# Antibody Fv recognition of a bacterial glutaredoxin

The target is a bacterial glutaredoxin, from a family of small thiol-disulfide redox proteins. The binder is an antibody Fv with a heavy chain (HC) and a light chain (LC). All structures and binding effects described here are computed, and none has been measured.

Target sequence: MRTLEIELFTSPGCPRCARLRTLVDAYAARARSGVHVCVVDVVAELDRAVELGVRATPALVVDGRLVLTGTPTPARLRSLLDERLGRSRGKRE

Starting Fv: VH: QVQLQQPGAELVKPGASVKLSCKASGYDFTSSLMHWVKQRPGRGLEWIGRILPKTGNIAYNEKFKSKATLTVDKPSSTAYMALSSLTSADSAVYYCARLISPSRTDSDYWGQGTTLTVSS VL: QAVVTQESALTTSPGETVTLTCRSSTGAVGDGQYANWVQEKPDHLFTGLIGGTSSRFPGVPARFSGSLIGDKAALTITGGQTEDEAIYFCALVSFSSYVFGGGTKLTVL

Computed backbone of the complex, before any changes:
């Protein structure tokens, strides 16, 4: 059973980042397990952010891949994460 | 050990273009940001921009977007900065530098600079 | 566009403690910005001292320390040496910018 690794690339004092953080935290809480969220200061990890193609904050990186930039609607965020969580939870009994 | 090798001097005429080189050795050239910095006599330092050799991703200081073009040649581990439409205001020392991001534990390294003289 | 301000010149003596400061025109240092410090000695010899506001680079003498003091970044030289006579630049680093100050000329008499 694999954990969906969510990295939220942020800047301090960024309202759009705070909103996305709230949405991602709510998603992780509803999932109960198998979702790990880490907040990343984009400046502290600048080389890695550039390598991942991050050009603005907030940016959402899931399992090491850039998924979106900006703050999506709650429904769009859930859809994107549900799809990836389904892959990560790929059940084999 | 890290080395950033730059030619010592370039003399060019106003209106021309020049391509300054920076040959890197002693580290993973492709995975580290390369920066370019301008220093005029009696003045401070001005950041020109940066490039990630692996991806070619570039960020410019807005002041230099129409003046400078950053490129790399990965096989030779060489970074380049082209400066266009040269004027006397472009006369300066130009440095390449590998400036480390805060989360890394390596050091900053600076080239010794190329002195560019724009003279009619 | 941000302007980064440093003292233009400071004088100290061997053994004394001196603090150089670095101020942003657009806000407090530390809120999405990191301060880097670099030393310039004659003939354009640049040596990085501090990255990430407070992290001393390998091989940099322990007398150099970086910190935040109020809204400013600071470089403190504790027990200065005659070889510390140099120009010291700070740079404020954010995601899309790297802005240098004007430099502080430190004289050690």
């Amino acid at each position: 059973m694999r954990t969906l690794e969510i990295e939220l690339f942020t800047s301090p004092g960024c309202p759009r980042c705070a909103r996305l953080r709230t949405l991602v935290d709510a998603y992780a809480a509803r999932a109960r397990s198998g979702v790990h969220v880490c907040v990343v200061d984009v400046v502290a990890e600048l080389d890695r952010a550039v390598e991942l193609g991050v050009r603005a904050t907030p940016a959402l990186v899931v399992d090491g891949r850039l998924v979106l930039t900006g703050t999506p609607t709650p429904a769009r965020l859930r859809s994107l994460l549900d799809e990836r969580l389904g892959r990560s939870r790929g059940k084999r009994e | 050990q890290v080395q950033l090798q730059q030619p010592g001097a370039e003399l060019v005429k106003p209106g021309a273009s020049v391509k300054l080189s920076c040959k890197a050795s002693g580290y993973d050239f492709t995975s580290s940001l390369m920066h370019w910095v301008k220093q005029r006599p009696g003045r401070g330092l001005e950041w020109i921009g940066r490039i990630l050799p692996k991806t070619g991703n570039i960020a410019y200081n807005e002041k230099f977007k129409s003046k400078a073009t950053l490129t790399v040649d990965k096989p030779s581990s060489t970074a380049y900065m082209a400066l266009s439409s040269l004027t006397s205001a472009d006369s300066a020392v130009y440095y390449c530098a590998r400036l480390i991001s805060p989360s890394r534990t390596d050091s900053d390294y600076w080239g010794q600079g190329t002195t560019l003289t724009v003279s009619s | 566009q941000a302007v980064v301000t440093q003292e233009s010149a400071l004088t100290t003596s061997p053994g004394e403690t001196v603090t150089l400061t670095c101020r942003s025109s657009t806000g407090a240092v530390g809120d999405g910005q990191y301060a880097n410090w670099v030393q310039e000695k004659p003939d354009h010899l640049f040596t990085g001292l501090i990255g990430g506001t407070s992290s001393r680079f390998p091989g940099v003498p322990a007398r150099f320390s970086g910190s935040l003091i109020g809204d400013k970044a600071a470089l403190t030289i504790t027990g200065g040496q005659t070889e510390d006579e140099a120009i010291y630049f700070c740079a404020l680093v954010s995601f899309s910018s790297y802005v240098f100050g004007g430099g502080t000329k430190l004289t050690v008499l």

Numbering is sequential along each chain and follows no antibody scheme. Binder residues are marked HC or LC, and unmarked residues are the target's.

The site runs from Asp41 on a strand, through the loop Val42 to Ala44, to a helix presenting Leu46, Asp47, Ala49, Val50 and Glu51. The loops Ser11 to Gly13 and Gly53 to Ala56 complete it. Each design is built on the baseline, the best design so far, and compared with it.

## HC Lys54Arg, HC Ser103Asp and HC Arg104His

These substitutions probably bring a loss in predicted affinity. In the baseline, HC Lys54 forms a salt bridge with Glu51, HC Arg104 forms another with Asp47, and HC Ser103 hydrogen-bonds to the Ala44 backbone. All these links vanish as the Fv adopts a different pose, with HC Asp103 against Cys14. Histidine, short and mostly neutral, is a poor stand-in for arginine beside a carboxylate.

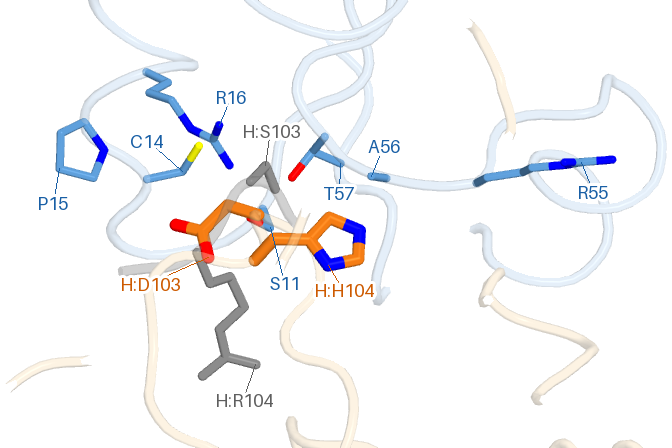
HC Ser103Asp and Arg104His near Cys14, Pro15 and Arg16, with the old binder laid onto the new pose (old side chains gray, new orange, target blue). These views use one predicted model apiece and draw its polar contacts as dashes; the text follows the consensus of the predictions, so the two can differ.

## HC Leu52Phe, HC Asn57Phe, HC Ser103Val and LC Tyr34Ile

This binder is expected to hold the target less avidly than the baseline. Both phenylalanines still cover Val50, and HC Phe57 reaches Arg55. However, HC Val103 loses the hydrogen bonds to Ala44, and LC Ile34 touches only Val43, where tyrosine also bonded to Asp41. Added hydrophobic surface apparently fails to repay these polar links.

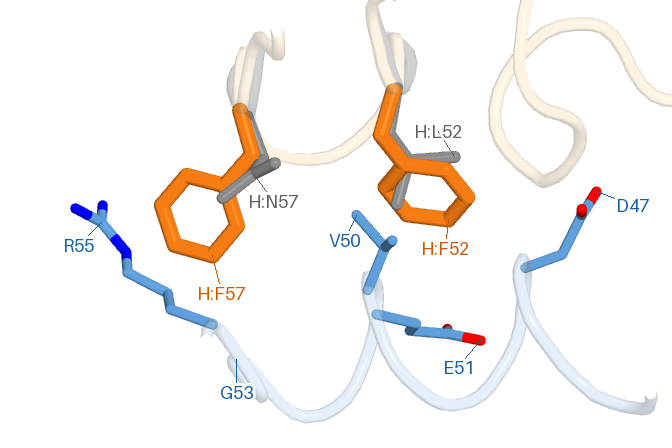
HC Leu52Phe and Asn57Phe beside Val50, Glu51 and Arg55.

## HC Leu33Val, HC Thr55Ser and LC Tyr34Gly

The predicted effect is to weaken binding greatly, and no reliable complex emerges. All three side chains shrink. HC Leu33, in CDR-H1, had spanned Leu46, Asp47 and Val50, while LC Tyr34, in CDR-L1, had covered Asp41, Val43 and Ala44. Trimming both plausibly removes support at two ends of the site.

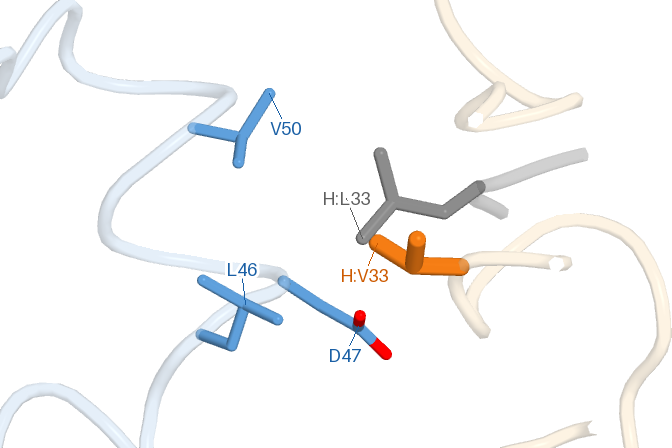
HC Leu33Val with Leu46, Asp47 and Val50.

## HC Ser31Asp, HC Pro102Glu and LC Gly32Ser

With these substitutions, the modelled interaction is undermined. HC Pro102, in CDR-H3, had rested on Ala44. The Fv now docks differently, with HC Glu102 against Pro15 and paired with Arg16, while the other new residues only graze the target. Adding acids near an acidic helix may discourage the original pose.

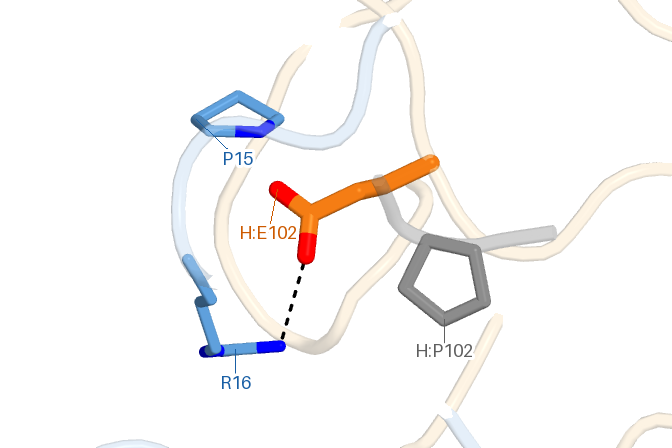
HC Pro102Glu beside Pro15 and Arg16, with the old binder laid onto the new pose.

## HC Arg50Tyr, HC Ser101Arg and LC Tyr34Phe

Against the baseline, this design likely loses on predicted binding. HC Tyr50 meets Val50, whereas the arginine lay on Leu46. HC Arg101 gains a salt bridge to Glu45 and a bond to the Ala44 backbone, but neighboring HC Pro102 and HC Ser103 lose contacts with Ala44. LC Phe34 lacks the hydroxyl needed to bond with Asp41. The new ion pair seems insufficient compensation.

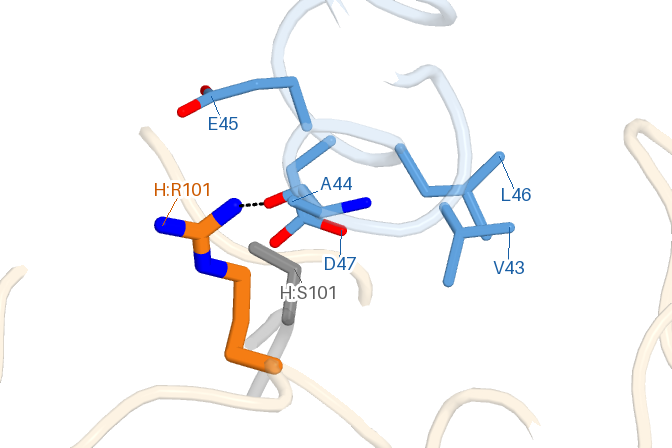
HC Ser101Arg near Ala44, Glu45 and Leu46.

## HC Lys54Gln, HC Pro102Leu and LC Gly32Arg

The computed verdict is a probable loss in affinity. HC Leu102 stays on Ala44, and LC Arg32 gains a backbone hydrogen bond with Pro12. Neutral HC Gln54, though, touches Glu51 without a salt bridge. The HC Arg104 bridge to Asp47 and the HC Ser103 bonds to Ala44 also lapse, so weaker polar anchoring is a reasonable explanation.

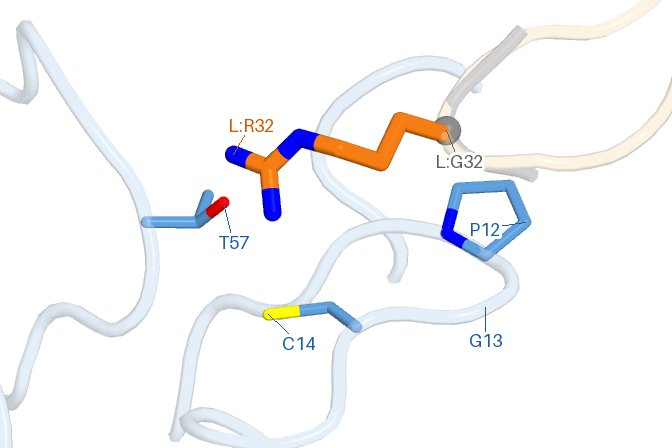
LC Gly32Arg beside Pro12, Gly13 and Cys14, with the old binder laid onto the new pose.

## HC Asn57Leu, HC Ser103Ile, LC Gly32Leu and LC Phe95Met

This Fv should, by prediction, bind less avidly than the baseline. LC Phe95, in CDR-L3, sits among Val42, Leu46, Val54 and Arg55, and methionine there trades Leu46 for Ala56. HC Leu57 stays on Val50, and LC Leu32 reaches Pro12 and Cys14. HC Ile103 gives up the hydrogen bonds to Ala44, which may outweigh the extra packing.

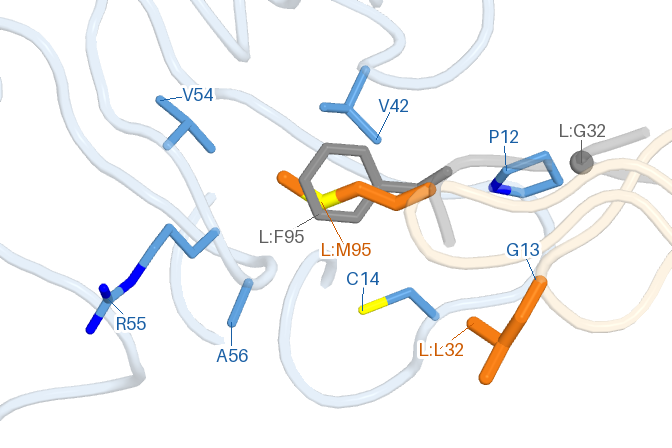
LC Phe95Met and Gly32Leu with Pro12, Cys14, Val42, Val54 and Arg55.

## LC Tyr34Phe, LC Ser94Val and LC Phe95Arg

These changes sharply weaken predicted binding and leave the docking uncertain. LC Ser94 had only brushed Val43, but the other two positions made substantial contacts. Arginine at LC 95 would bring a positive charge into a largely nonpolar hollow beside Arg55, while LC Phe34 cannot hydrogen-bond to Asp41. Either could contribute.

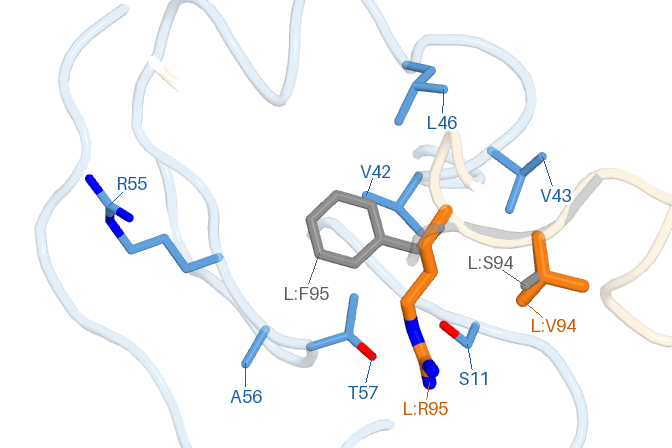
LC Phe95Arg and Ser94Val near Val42, Val43, Leu46 and Arg55, with the variant laid onto the earlier pose.

## HC Arg50Phe, HC Leu52Asn and HC Asn57Trp

The computed interaction is severely undermined, with no trustworthy binding mode. These CDR-H2 positions had covered Leu46, Val50 and Glu51. HC Asn52 puts a polar amide where leucine lay against Val50, and the two new aromatic rings may crowd the helix.

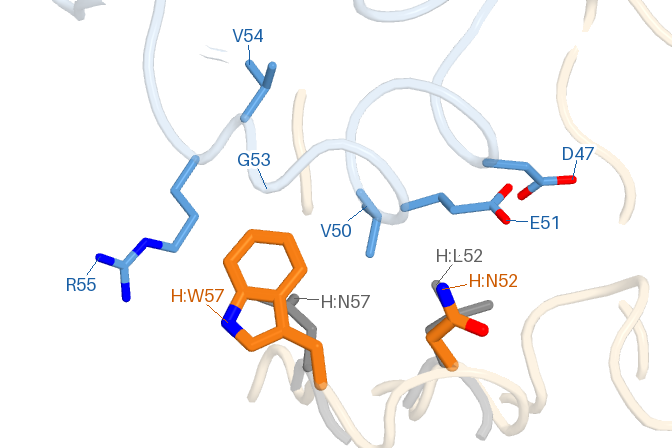
HC Asn57Trp and Leu52Asn near Val50 and Glu51.

## HC Ser32Lys, HC Arg104Lys and LC Phe95Ile

Against the baseline, this design likely wins on predicted binding. The salt bridge to Asp47 passes from HC 104, now without a stable contact, to HC Lys32, where serine had been marginal. LC Ile95 exchanges Val42 for Ala49 and keeps Leu46, Val54 and Arg55. HC Leu33 adds a backbone bond to Asp47, and HC Thr55 settles on Glu51.

A closer fit to the helix may explain the gain, despite a lost backbone bond between HC Ser103 and Ala44. All three substitutions enter the baseline.

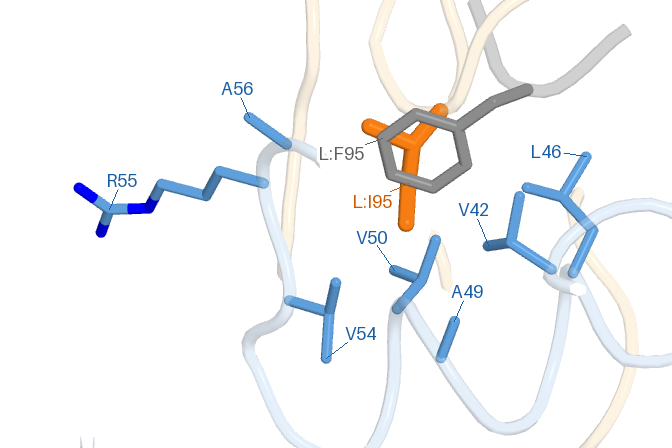
LC Phe95Ile among Leu46, Ala49, Val54 and Arg55.

## HC Leu33Tyr, LC Gly30Tyr, LC Asp31Phe and LC Ser96Gln

The prediction is a probable large loss in affinity, without a dependable pose. HC Leu33 already fits against Leu46, Asp47 and Val50, so tyrosine may be too bulky. LC Gly30 had made a backbone bond with Gly13, a close approach that two new rings could obstruct. LC Ser96 had scarcely met Arg55.

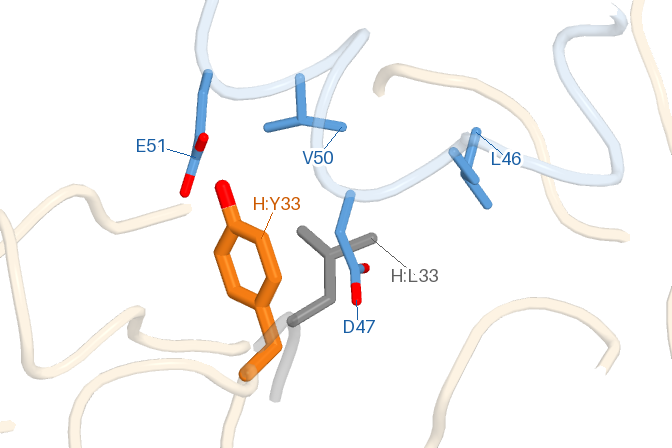
HC Leu33Tyr against Leu46, Asp47 and Val50.

## HC Leu33Phe, HC Thr55Lys, LC Asp31Asn and LC Gly32Arg

This binder is expected to bind far less avidly than the baseline, and its placement is unresolved. A ring again replaces HC Leu33 at the helix, and lysine replaces the threonine resting on Glu51. LC Gly32 had bonded to the Pro12 backbone. Arginine there made that bond in an earlier design, so suspicion falls more on HC 33, though nothing isolates it.

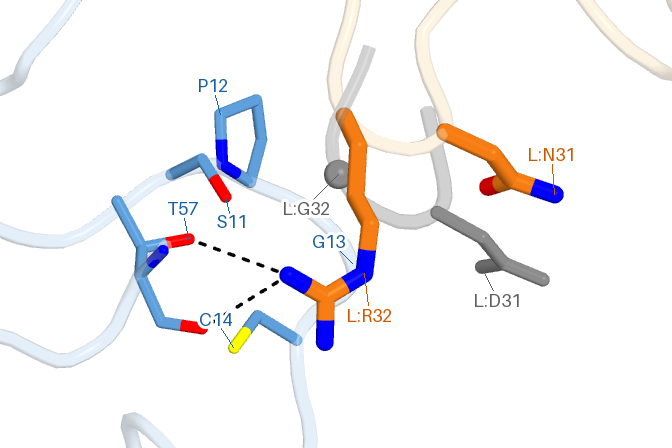
LC Gly32Arg and Asp31Asn beside Pro12, Gly13 and Cys14.

## HC Asn57His, LC Tyr34Lys and LC Ser96Ile

The predicted effect is to strengthen binding. In the current baseline, LC Tyr34 contacts only Val43. Lysine keeps that contact, adds Pro12 and forms a salt bridge with Asp41, suiting a spot where nonpolar surface adjoins an acid. HC His57 still lies on Val50 and adds a hydrogen bond to its backbone, while LC Ile96 remains marginal at Arg55. The two new polar links plausibly drive the gain, and all three substitutions carry forward.

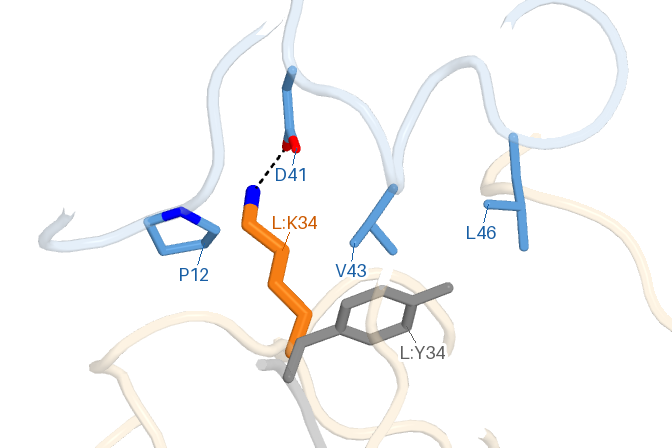
LC Tyr34Lys with Pro12, Asp41 and Val43.

## HC Leu33Ile, HC Leu52Ser, HC Ser101Asp and LC Gly30Glu

Here the modelled interaction is badly undermined. HC Ile33 no longer reaches Leu46, and HC Ser52 abandons Val50 and Glu51. HC Ser101 had hydrogen-bonded to the backbone of Val43 and Leu46; aspartate loses both bonds and lies near acidic Glu45. LC Glu30 finds no partner. Thinner packing and added negative charge probably both hurt.

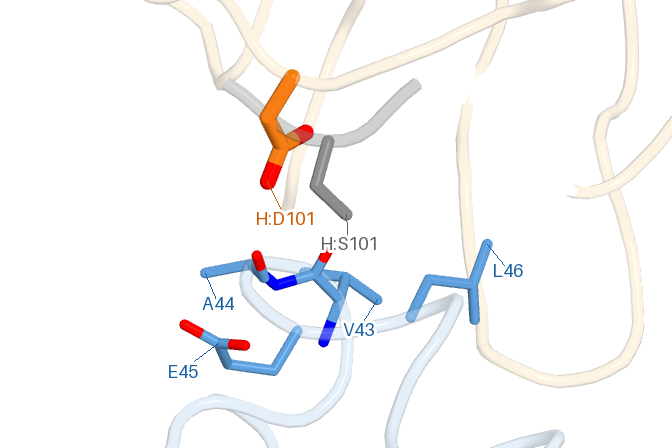
HC Ser101Asp near Val43, Ala44, Glu45 and Leu46.

## HC Lys54His, HC Ser101Leu, LC Lys34Val and LC Val93Ile

Against the baseline, this design likely loses heavily on predicted binding. HC His54 retains a hydrogen bond to Glu51 but no salt bridge, and LC Val34 forfeits the bridge to Asp41. HC Leu101 touches Val43 and Ala44 without serine's hydrogen bonds, and LC Ile93 loosens on Val43. Much of the packing survives, suggesting that the polar links matter.

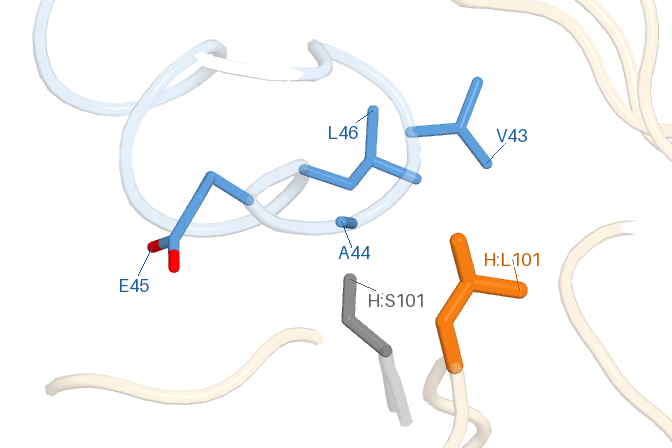
HC Ser101Leu near Val43, Ala44 and Leu46.

## HC Pro102Gln, LC Gln33Asn, LC Ser94Thr and LC Tyr98Trp

The computed verdict is a probable gain in affinity. HC Pro102 and LC Tyr98 make no lasting target contact in the baseline, whereas HC Gln102 reaches Ala44 and the larger ring of LC Trp98 reaches Leu46. HC Ser101 trades its hydrogen bond to Leu46 for packing, and LC Asn33 and LC Thr94 stay peripheral. Fuller coverage of nonpolar surface is the likely benefit. All four substitutions join the baseline.

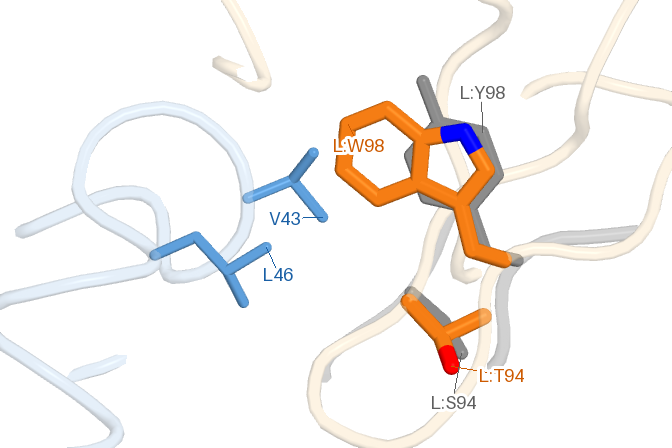
LC Ser94Thr and Tyr98Trp beside Val43 and Leu46.

## HC His57Thr, LC Val93Ile and LC Ile95Phe

This Fv should, by prediction, bind far less avidly than the baseline. HC Thr57 touches Val50 but loses histidine's backbone hydrogen bond, and LC Ile93 stays on Val43. The restored LC Phe95 gains Leu46 and Val50 at the expense of Ala49. Elsewhere, contacts with Pro12, Leu46 and Glu51 lapse, hinting at a shifted fit, but the contacts do not fully explain so large a drop.

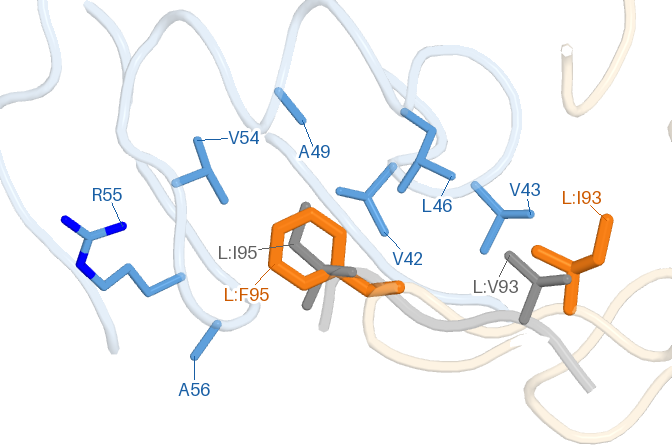
LC Ile95Phe and Val93Ile with Val43, Leu46, Ala49 and Arg55.

## What the target asks of a binder

The best design is the one completed by HC Pro102Gln, LC Gln33Asn, LC Ser94Thr and LC Tyr98Trp. It also carries HC Ser32Lys, HC Asn57His, HC Arg104Lys, LC Tyr34Lys, LC Phe95Ile and LC Ser96Ile. Its interface is confidently modelled, and its predicted binding is far better than that of the starting Fv.

Final sequence: VH: QVQLQQPGAELVKPGASVKLSCKASGYDFTSKLMHWVKQRPGRGLEWIGRILPKTGHIAYNEKFKSKATLTVDKPSSTAYMALSSLTSADSAVYYCARLISQSKTDSDYWGQGTTLTVSS VL: QAVVTQESALTTSPGETVTLTCRSSTGAVGDGNKANWVQEKPDHLFTGLIGGTSSRFPGVPARFSGSLIGDKAALTITGGQTEDEAIYFCALVTIISWVFGGGTKLTVL

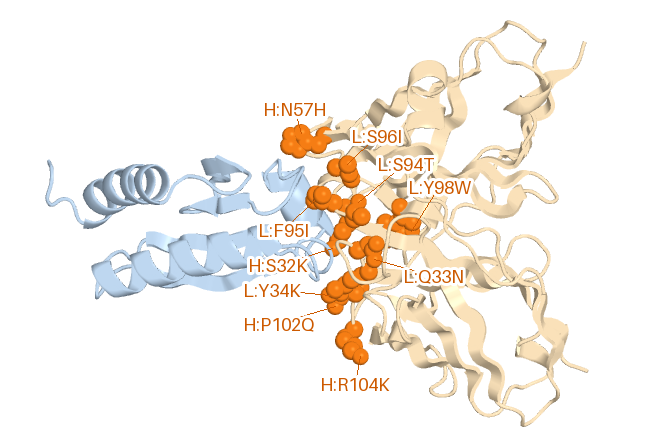
The whole final complex, with the target pale blue, the binder pale orange and side chains that differ from the start as orange spheres.

Because substitutions always come in groups, preferences at single positions are inferences. Over the nonpolar center, the predictions favor leucine at HC 33 and HC 52 against the helix, valine at LC 93 on Val43, and tryptophan at LC 98 on Leu46. They also favor isoleucine at LC 95, among Val42, Ala49, Val54 and Arg55.

Around that center, they favor lysine at LC 34 for Asp41 and at HC 54 for Glu51. HC Lys32 accompanies a gain, although its bridge to Asp47 is not among the final contacts. Exposed target backbone is well served by histidine at HC 57 for Val50, serine at HC 101 for Val43, and glycine at LC 32 for Pro12, with glutamine at HC 102 covering Ala44.

The predictions disfavor resizing or reshaping HC Leu33, placing small polar residues at HC 52 or a charge at LC 95, and adding acids to CDR-H3. They also generally disfavor giving up a salt bridge or hydrogen bond for hydrophobic bulk.